# Fitting a minibinder to a DUF4154 domain-containing protein

A surface that mixes nonpolar side chains with polar and charged ones poses a problem of balance. A binder gains by shielding hydrocarbon from water, but pays for each polar group that it buries without a partner. The target here, a DUF4154 domain-containing protein from the Telluria group, presents such a surface, built mostly from helices with adjoining strands and loops.

Target sequence: MQKTDRQLRSGQCRRRRRGALLLSLLAVWAPRLAAQGVAATAEVKAALVYNFLKFTEWPGDAAGPLVLCVVNPDRRTEAAFAAVHGRTIEQRAIQVRTLAAADSAARCHLLYIHDGGGRELQQLGAGQPALLTVGDRDNFVDAGGAIGLVELDGRMQFKVNLEVMRRGSYKVSAQLLKLAINNR

Starting minibinder, 66 residues: MPGLSPALEERLRAVLAQIGMTIDELVDYMYDEGIREATAQYLTFFFTPEQLREVMEELKREARAR

A model of the two together, with the target as the first chain:
Amino acid sequence: MQKTDRQLRSGQCRRRRRGALLLSLLAVWAPRLAAQGVAATAEVKAALVYNFLKFTEWPGDAAGPLVLCVVNPDRRTEAAFAAVHGRTIEQRAIQVRTLAAADSAARCHLLYIHDGGGRELQQLGAGQPALLTVGDRDNFVDAGGAIGLVELDGRMQFKVNLEVMRRGSYKVSAQLLKLAINNR
Amino acid sequence: MPGLSPALEERLRAVLAQIGMTIDELVDYMYDEGIREATAQYLTFFFTPEQLREVMEELKREARAR
């Protein structure tokens, strides 16, 4: 009885049939596998933003949490930034907060603007020199943001706006700035 | 990398590739404290502490061999 089941599991005749059907099904599924590569991007973005926090010095008192604000994230972006919440940098806990709009950023150290740019930066207003702005649209730096995430050839890179940073009261480390694709 | 399982090496290669870096480039940068620290912090999101220790030890070994 078990030896017969083993022969049926081996399925010598059925292997040929299964192979032909599987090839047809694999062709249908190929575009979905490519989409999974794009879905991993939110986690890479969150890991990079953690580094931006780690390699930046903010002026004044080093007490209290480091506040990372995320403007209007989609579900995957929000989930990815949840992995940053509660991590520590030099004994300061990172507190991740979700904002509906950039004009609520009054107590943030870093403001992450998902899929946004000049409009959100305008909502933020002038006179926030202690706020490091980061965005993930290609033109974020050109729109007046400090750090812009860009994807080149399927790889996550970033650009910096040194003029904006010079006006800021925070200090991004020179070693991190050397990694920016527009500051080499 | 002889000190890493094939599965761990493949994952390291894939994770570094997402930020435009190869294993060989990282080995070459191991002498740069800033790049080493920034990359190690990035890797904490994708590896357990034990896996990261194995990875960093092997990278140091490879860097010394060059």

All structures and binding outcomes below are computational predictions, and none comes from an experiment. Each trial mutates the binder and is compared with the parent sequence, meaning the best design up to that point.

## Trial 1: Tyr42Gln

Predicted affinity declines with Tyr42Gln. In the parent, Tyr42 of binder helix 3 rests against target Ala47, whereas the variant cannot be placed reliably on the target. A flexible amide probably covers this nonpolar spot less well than an aromatic ring. Tyr42 stays.

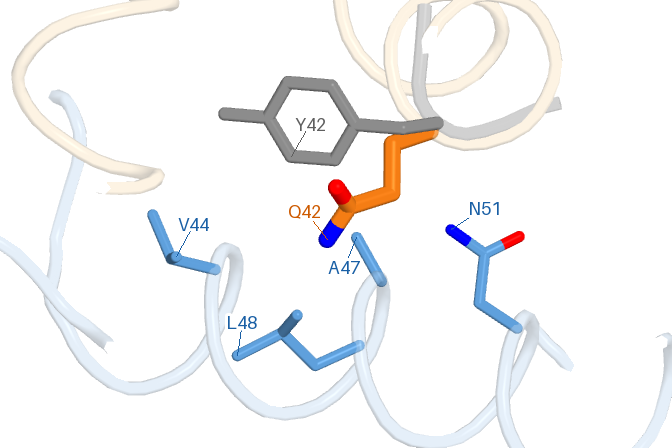
Tyr42Gln, with the old side chain in gray, the new one in orange, and target Val44, Ala47, Leu48 and Asn51 in blue. Here and below, any dashes link polar atoms that lie close in one sampled model; a bond that most other predictions lack is treated as absent in the text.

## Trial 2: Ala38Ile

The binder with Ala38Ile is predicted to outbind the parent by a wide margin. Ala38, in helix 3, touches target Phe55 and hydrogen-bonds through its backbone to target Asn51. Isoleucine keeps both interactions and also reaches target Gln175 and Leu176, apparently filling space that a methyl group leaves empty.

Elsewhere, binder Gln41 trades packing against target Tyr50 for Phe55, and binder Tyr42 meets target Leu48. The gain comes despite the loss of a salt bridge from binder Glu37 to target Lys54 and a backbone hydrogen bond from binder Ile19 to target Gln157. Ile38 is carried forward.

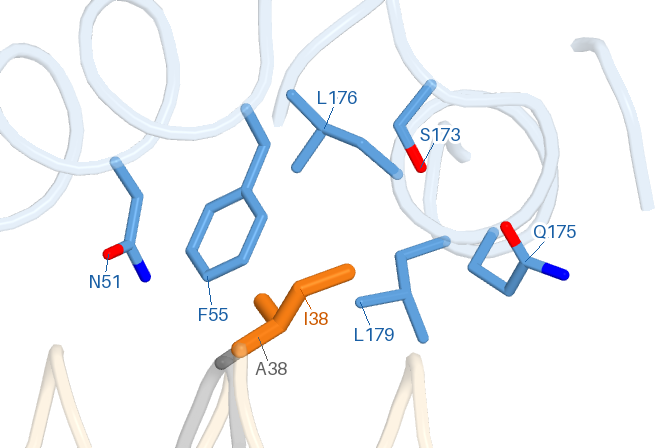
Ala38Ile beside target Asn51, Phe55, Gln175 and Leu176.

## Trial 3: Ile35Arg

Variant Ile35Arg has far lower computed affinity than the parent. Ile35, in helix 3, lies against target Gln175, and arginine leaves the model without a dependable binding arrangement. A long, charged side chain is probably hard to accommodate so near the nonpolar target Leu179. The mutation is dropped.

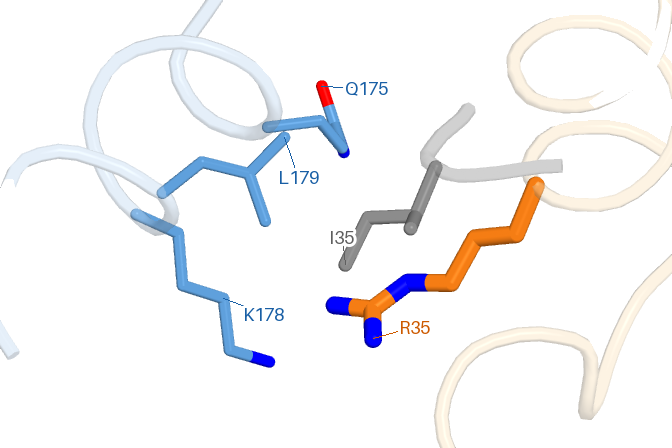
Ile35Arg laid onto the parent's pose, with target Gln175, Lys178 and Leu179.

## Trial 4: Ile35Leu

The modeled complex suggests that Ile35Leu tightens binding relative to the parent. Leucine preserves the contact with target Gln175 and adds one with Leu179. The two side chains are isomers, so the benefit probably comes from shape: leucine branches one carbon farther from the backbone, which also suits a helix. Leu35 joins the parent sequence.

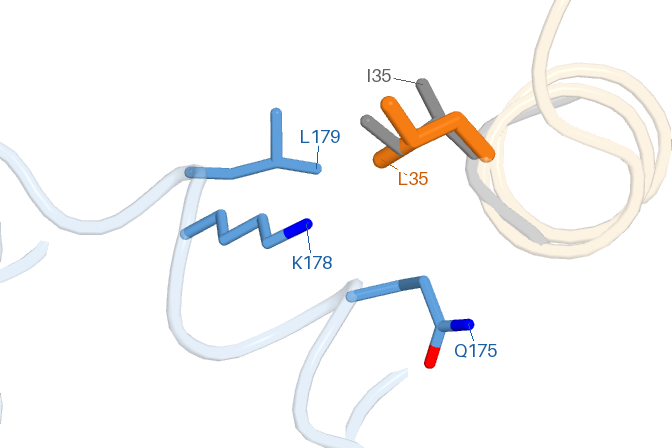
Ile35Leu beside target Gln175, Lys178 and Leu179.

## Trial 5: Ala17Gln

Predicted affinity falls steeply with Ala17Gln. Ala17, in helix 1, only grazes target Arg155, and glutamine only grazes target Gly154. Nearby, binder Ile19 shifts from target Leu48 to Val44. Helix 1 may therefore sit differently, although these contacts hardly explain so large a loss. Ala17 stays.

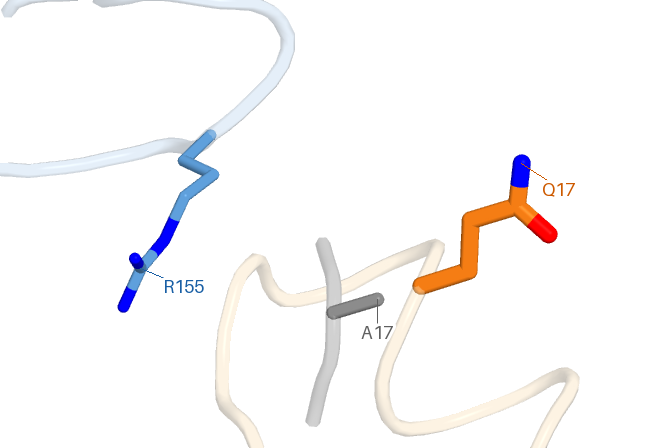
Ala17Gln beside target Arg155.

## Trial 6: Ile38Ala

The binder with Ile38Ala is expected to bind far more weakly than the parent. Alanine retains the interactions with target Asn51 and Phe55 but gives up Gln175 and Leu176. Changes elsewhere, including the return of the salt bridge from binder Glu37 to target Lys54, do not compensate. This reversal supports the inference that nonpolar bulk matters here, and Ile38 is retained.

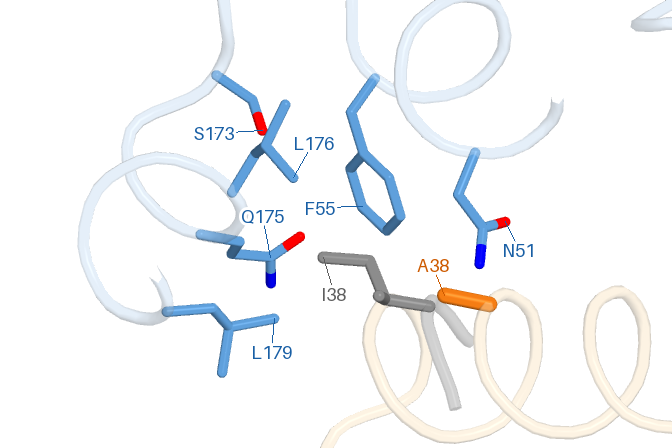
Ile38Ala beside target Asn51, Phe55, Gln175 and Leu176.

## Trial 7: Arg11Lys

Variant Arg11Lys has about the same computed affinity as the parent. Arg11, in helix 1, brushes target Gly37, while lysine makes no lasting contact. The positive charge is conserved, and there is apparently little interaction to lose. The parent keeps Arg11.

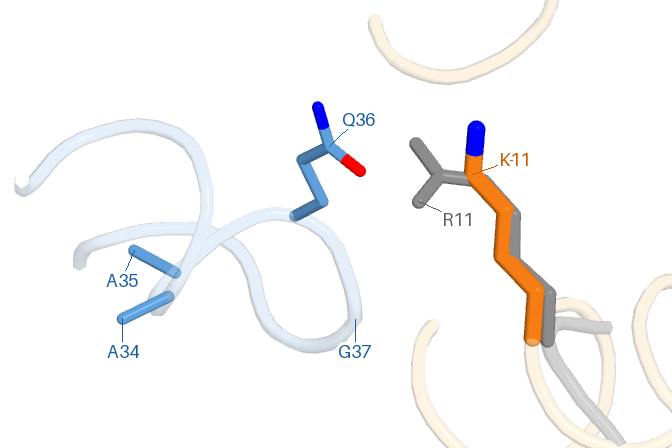
Arg11Lys near target Ala34, Ala35, Gln36 and Gly37.

## Trial 8: Gln41Gly

The model indicates that Gln41Gly tightens binding. Gln41, in helix 3, hydrogen-bonds to target Tyr50 and lies against Lys54 and Phe55, whereas glycine only skims target Tyr50 and Asn51. However, binder Ile19 regains its backbone hydrogen bond to target Gln157, and binder Phe46 gains contact with target Glu43.

Removing the side chain may let the rest of the interface settle, outweighing both the lost contacts and glycine's usual cost to a helix. A residue can thus make plausible contacts without being a net benefit. Gly41 is carried forward.

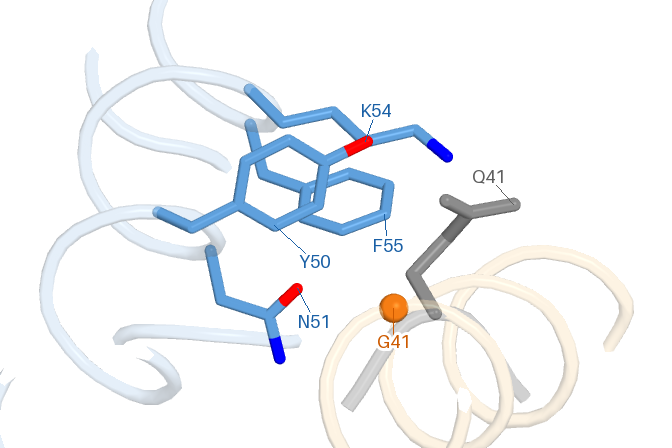
Gln41Gly beside target Tyr50, Asn51, Lys54 and Phe55.

## Trial 9: Leu26Ala, Gly34Leu and Thr44Ser

Predicted affinity improves when Leu26Ala, Gly34Leu and Thr44Ser are made together. Position 26, in helix 2, has no persistent target contact before or after. In helix 3, Gly34 scarcely reaches target Gln175, while leucine packs against both that residue and target Phe55. Thr44 makes only glancing contact with target Arg87, but serine hydrogen-bonds to it through backbone and side chain.

Binder Phe45 also gains target Ala83, and binder Tyr42 loses target Leu48. Added packing or hydrogen bonding could account for the gain, but this trial cannot apportion credit. All three mutations enter the parent sequence.

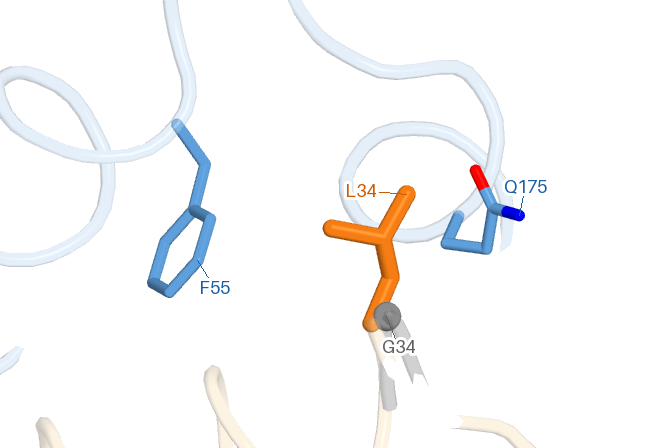
Gly34Leu beside target Phe55 and Gln175.

## Trial 10: Lys60Arg

The binder with Lys60Arg is predicted to match the parent. Neither side chain at this helix 4 position engages the target steadily, so exchanging one positive residue for another presumably leaves the interface undisturbed. Lys60 stays.

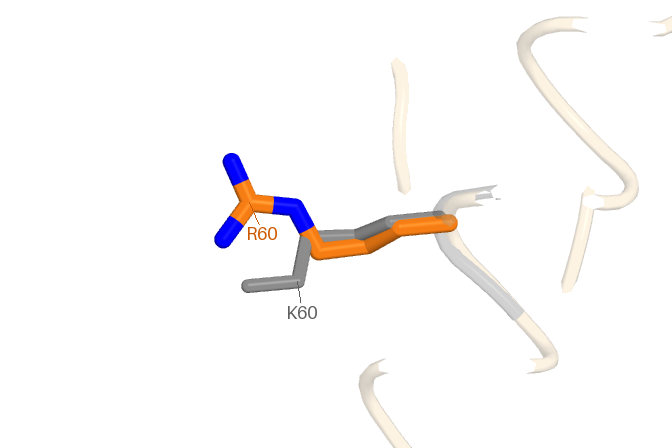
Lys60Arg, with no target residue near enough to be drawn.

## Trial 11: Tyr29Met, Phe45Met and Phe46Lys

The variant combining Tyr29Met, Phe45Met and Phe46Lys has far lower computed affinity. In the parent, Tyr29 of helix 2 leans on target Leu179. In helix 3, Phe45 nestles among target Ala47, Tyr50, Ala83, Val84 and Arg87, and Phe46 covers target Ala39, Glu43, Val44 and Ala47.

The variant yields no trustworthy complex. Removing three rings and introducing a charge probably disrupts much of the nonpolar packing, although no single mutation can be blamed. None is kept.

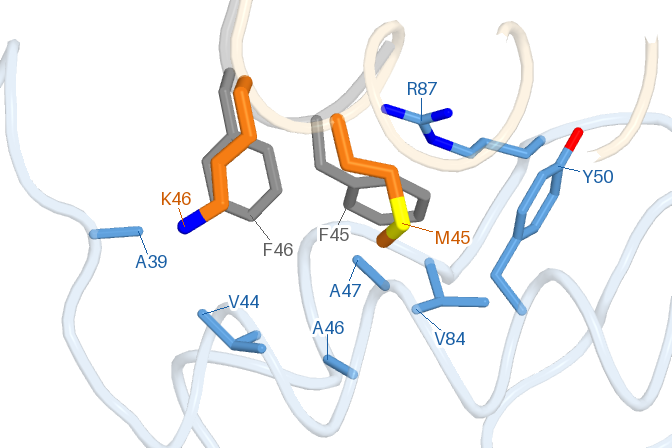
Phe45Met and Phe46Lys laid onto the parent's pose, with target Ala39, Val44, Ala47, Tyr50, Val84 and Arg87.

## Trial 12: Phe46Ile

The modeled complex suggests that Phe46Ile loosens binding. Of the target residues under the phenyl ring, isoleucine keeps Ala39 but loses Glu43, Val44 and Ala47. The backbone hydrogen bond from binder Ile19 to target Gln157 also disappears. Hydrophobicity alone seems insufficient without the reach and flat face of the ring. Phe46 is retained.

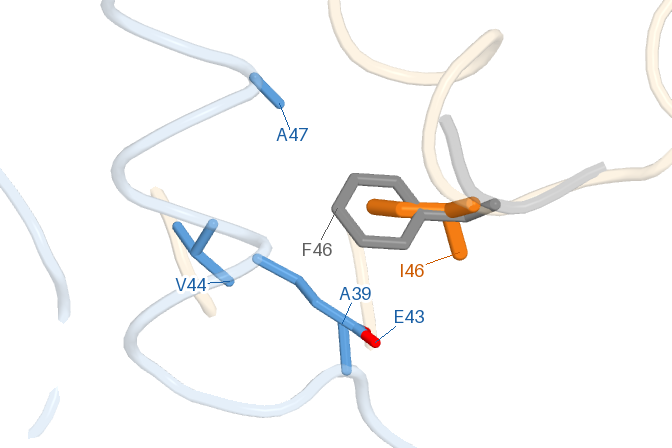
Phe46Ile beside target Ala39, Glu43, Val44 and Ala47.

## Trial 13: Gln18Ala

Predicted affinity is essentially unchanged by Gln18Ala. Gln18, in helix 1, contacts target Ala39 and Val44 and hydrogen-bonds to the Ala39 backbone. Alanine gives up these interactions but preserves the hydrogen bond between its own backbone and that of target Met156. The glutamine side chain therefore appears to add little on balance. With no gain from the change, Gln18 stays.

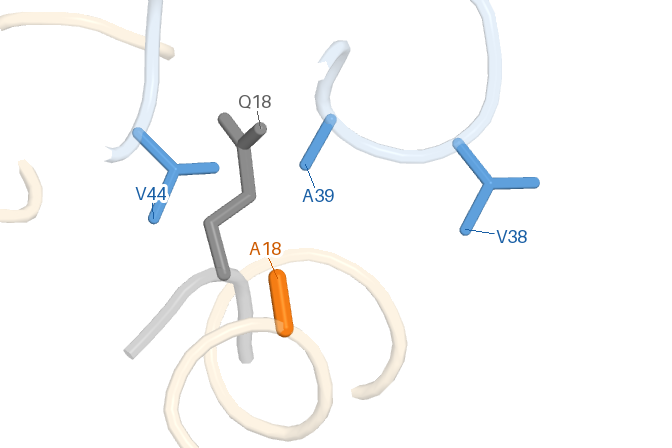
Gln18Ala beside target Val38, Ala39 and Val44.

## Trial 14: Leu35Val, Ile38Leu and Ser44Asp

The binder with Leu35Val, Ile38Leu and Ser44Asp is predicted to fall far short of the parent. The shorter Val35 loses target Leu179 and hardly reaches Gln175. Leu38 keeps target Asn51, Phe55 and Leu176 but exchanges Gln175 for Leu179. Asp44 replaces serine's hydrogen bonds to target Arg87 with a salt bridge.

Binder Leu34 also loses target Phe55, and binder Phe45 loses target Ala83. Helix 3 may fit less closely overall despite the new charge pair, but the individual effects cannot be separated. The parent is unchanged.

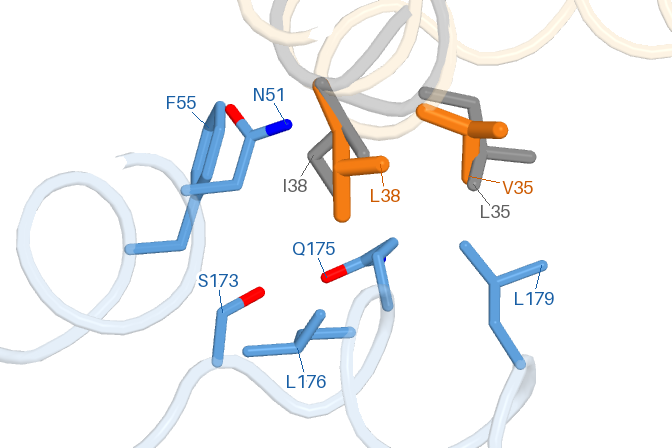
Ile38Leu and Leu35Val beside target Asn51, Phe55, Gln175, Leu176 and Leu179.

## Trial 15: Phe45Asp

Variant Phe45Asp has far lower computed affinity and no well-defined position on the target. The parent's ring occupies a largely nonpolar pocket formed by target Ala47, Tyr50, Ala83, Val84 and Arg87. Aspartate would probably underfill it and be costly to strip of water, even with an arginine nearby. Phe45 stays.

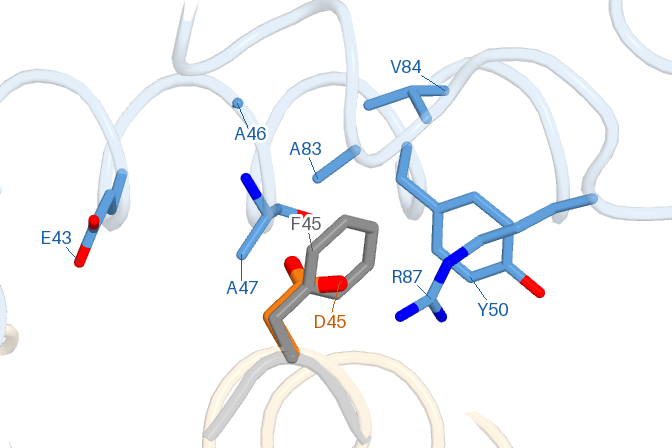
Phe45Asp laid onto the parent's pose, with target Ala47, Tyr50, Ala83, Val84 and Arg87.

## Trial 16: Leu34Gly

The model indicates that Leu34Gly leaves binding about the same. Leucine's packing against target Phe55 and Gln175 shrinks to a light touch on Gln175, so those contacts seem dispensable. The gain in trial 9 may thus owe more to Leu26Ala, Thr44Ser or both. The parent keeps Leu34.

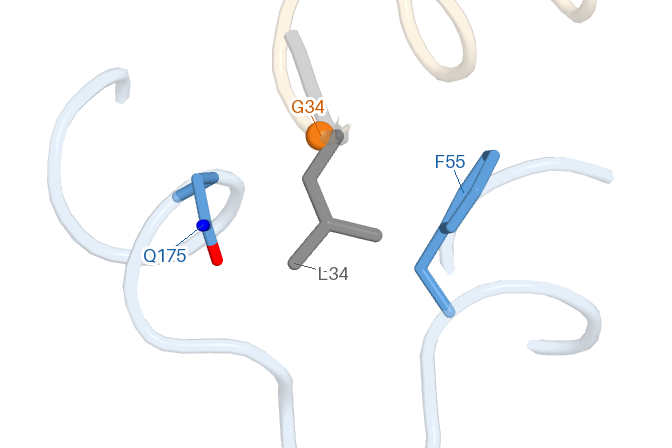
Leu34Gly beside target Phe55 and Gln175.

## Trial 17: Arg11Lys

Predicted affinity shows no clear change when Arg11Lys is made in the current parent. Neither residue now holds a contact with the target, consistent with this helix 1 position lying outside the interface. Arg11 stays.

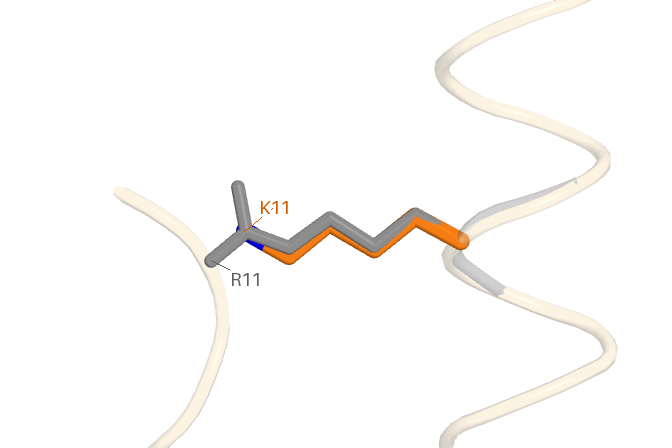
Arg11Lys, with the parent laid onto the variant's pose and no target residue near enough to be drawn.

## The final design and what the target asks of a binder

The best design of the series is the one from trial 9. It carries Leu26Ala, Gly34Leu, Ile35Leu, Ala38Ile, Gln41Gly and Thr44Ser. Its interface is modeled with confidence, and its predicted binding is far better than that of the starting design.

Final sequence: MPGLSPALEERLRAVLAQIGMTIDEAVDYMYDELLREITAGYLSFFFTPEQLREVMEELKREARAR

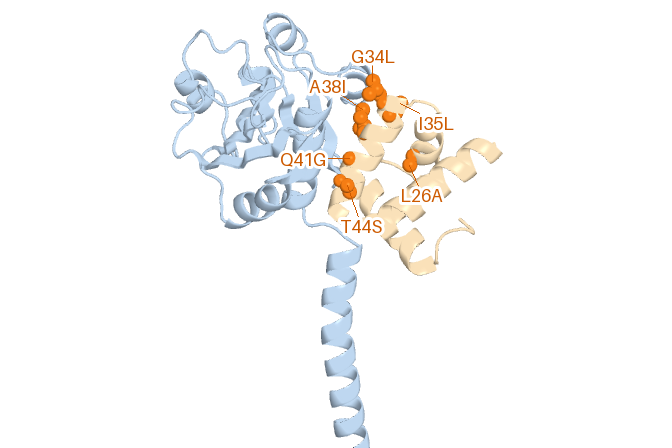
The final complex, with the target in pale blue, the binder in pale orange, and side chains that differ from the start as orange spheres.

The predictions favor a binder whose helix 3 presents a closely shaped nonpolar face. Leucine at position 35 and isoleucine at 38 together cover target Phe55, Gln175, Leu176 and Leu179. Aromatic rings are preferred at binder positions 42, 45 and 46, around target Ala47. Glycine is favored over glutamine at 41, and serine at 44 offers hydrogen bonds to target Arg87, although its own contribution is never isolated. Binder helix 1 adds backbone hydrogen bonds from positions 18 and 19 to target Met156 and Gln157, while the substitutions tried singly at binder positions 11, 18, 34 and 60 make little difference.

The predictions argue against a charged arginine at 35 or aspartate at 45, against shrinking 38 to alanine, against replacing the rings at 42 and 46 with glutamine and isoleucine respectively, and against enlarging Ala17 to glutamine. Overall, they favor nonpolar side chains of suitable reach and shape, even at the price of a salt bridge or hydrogen bond.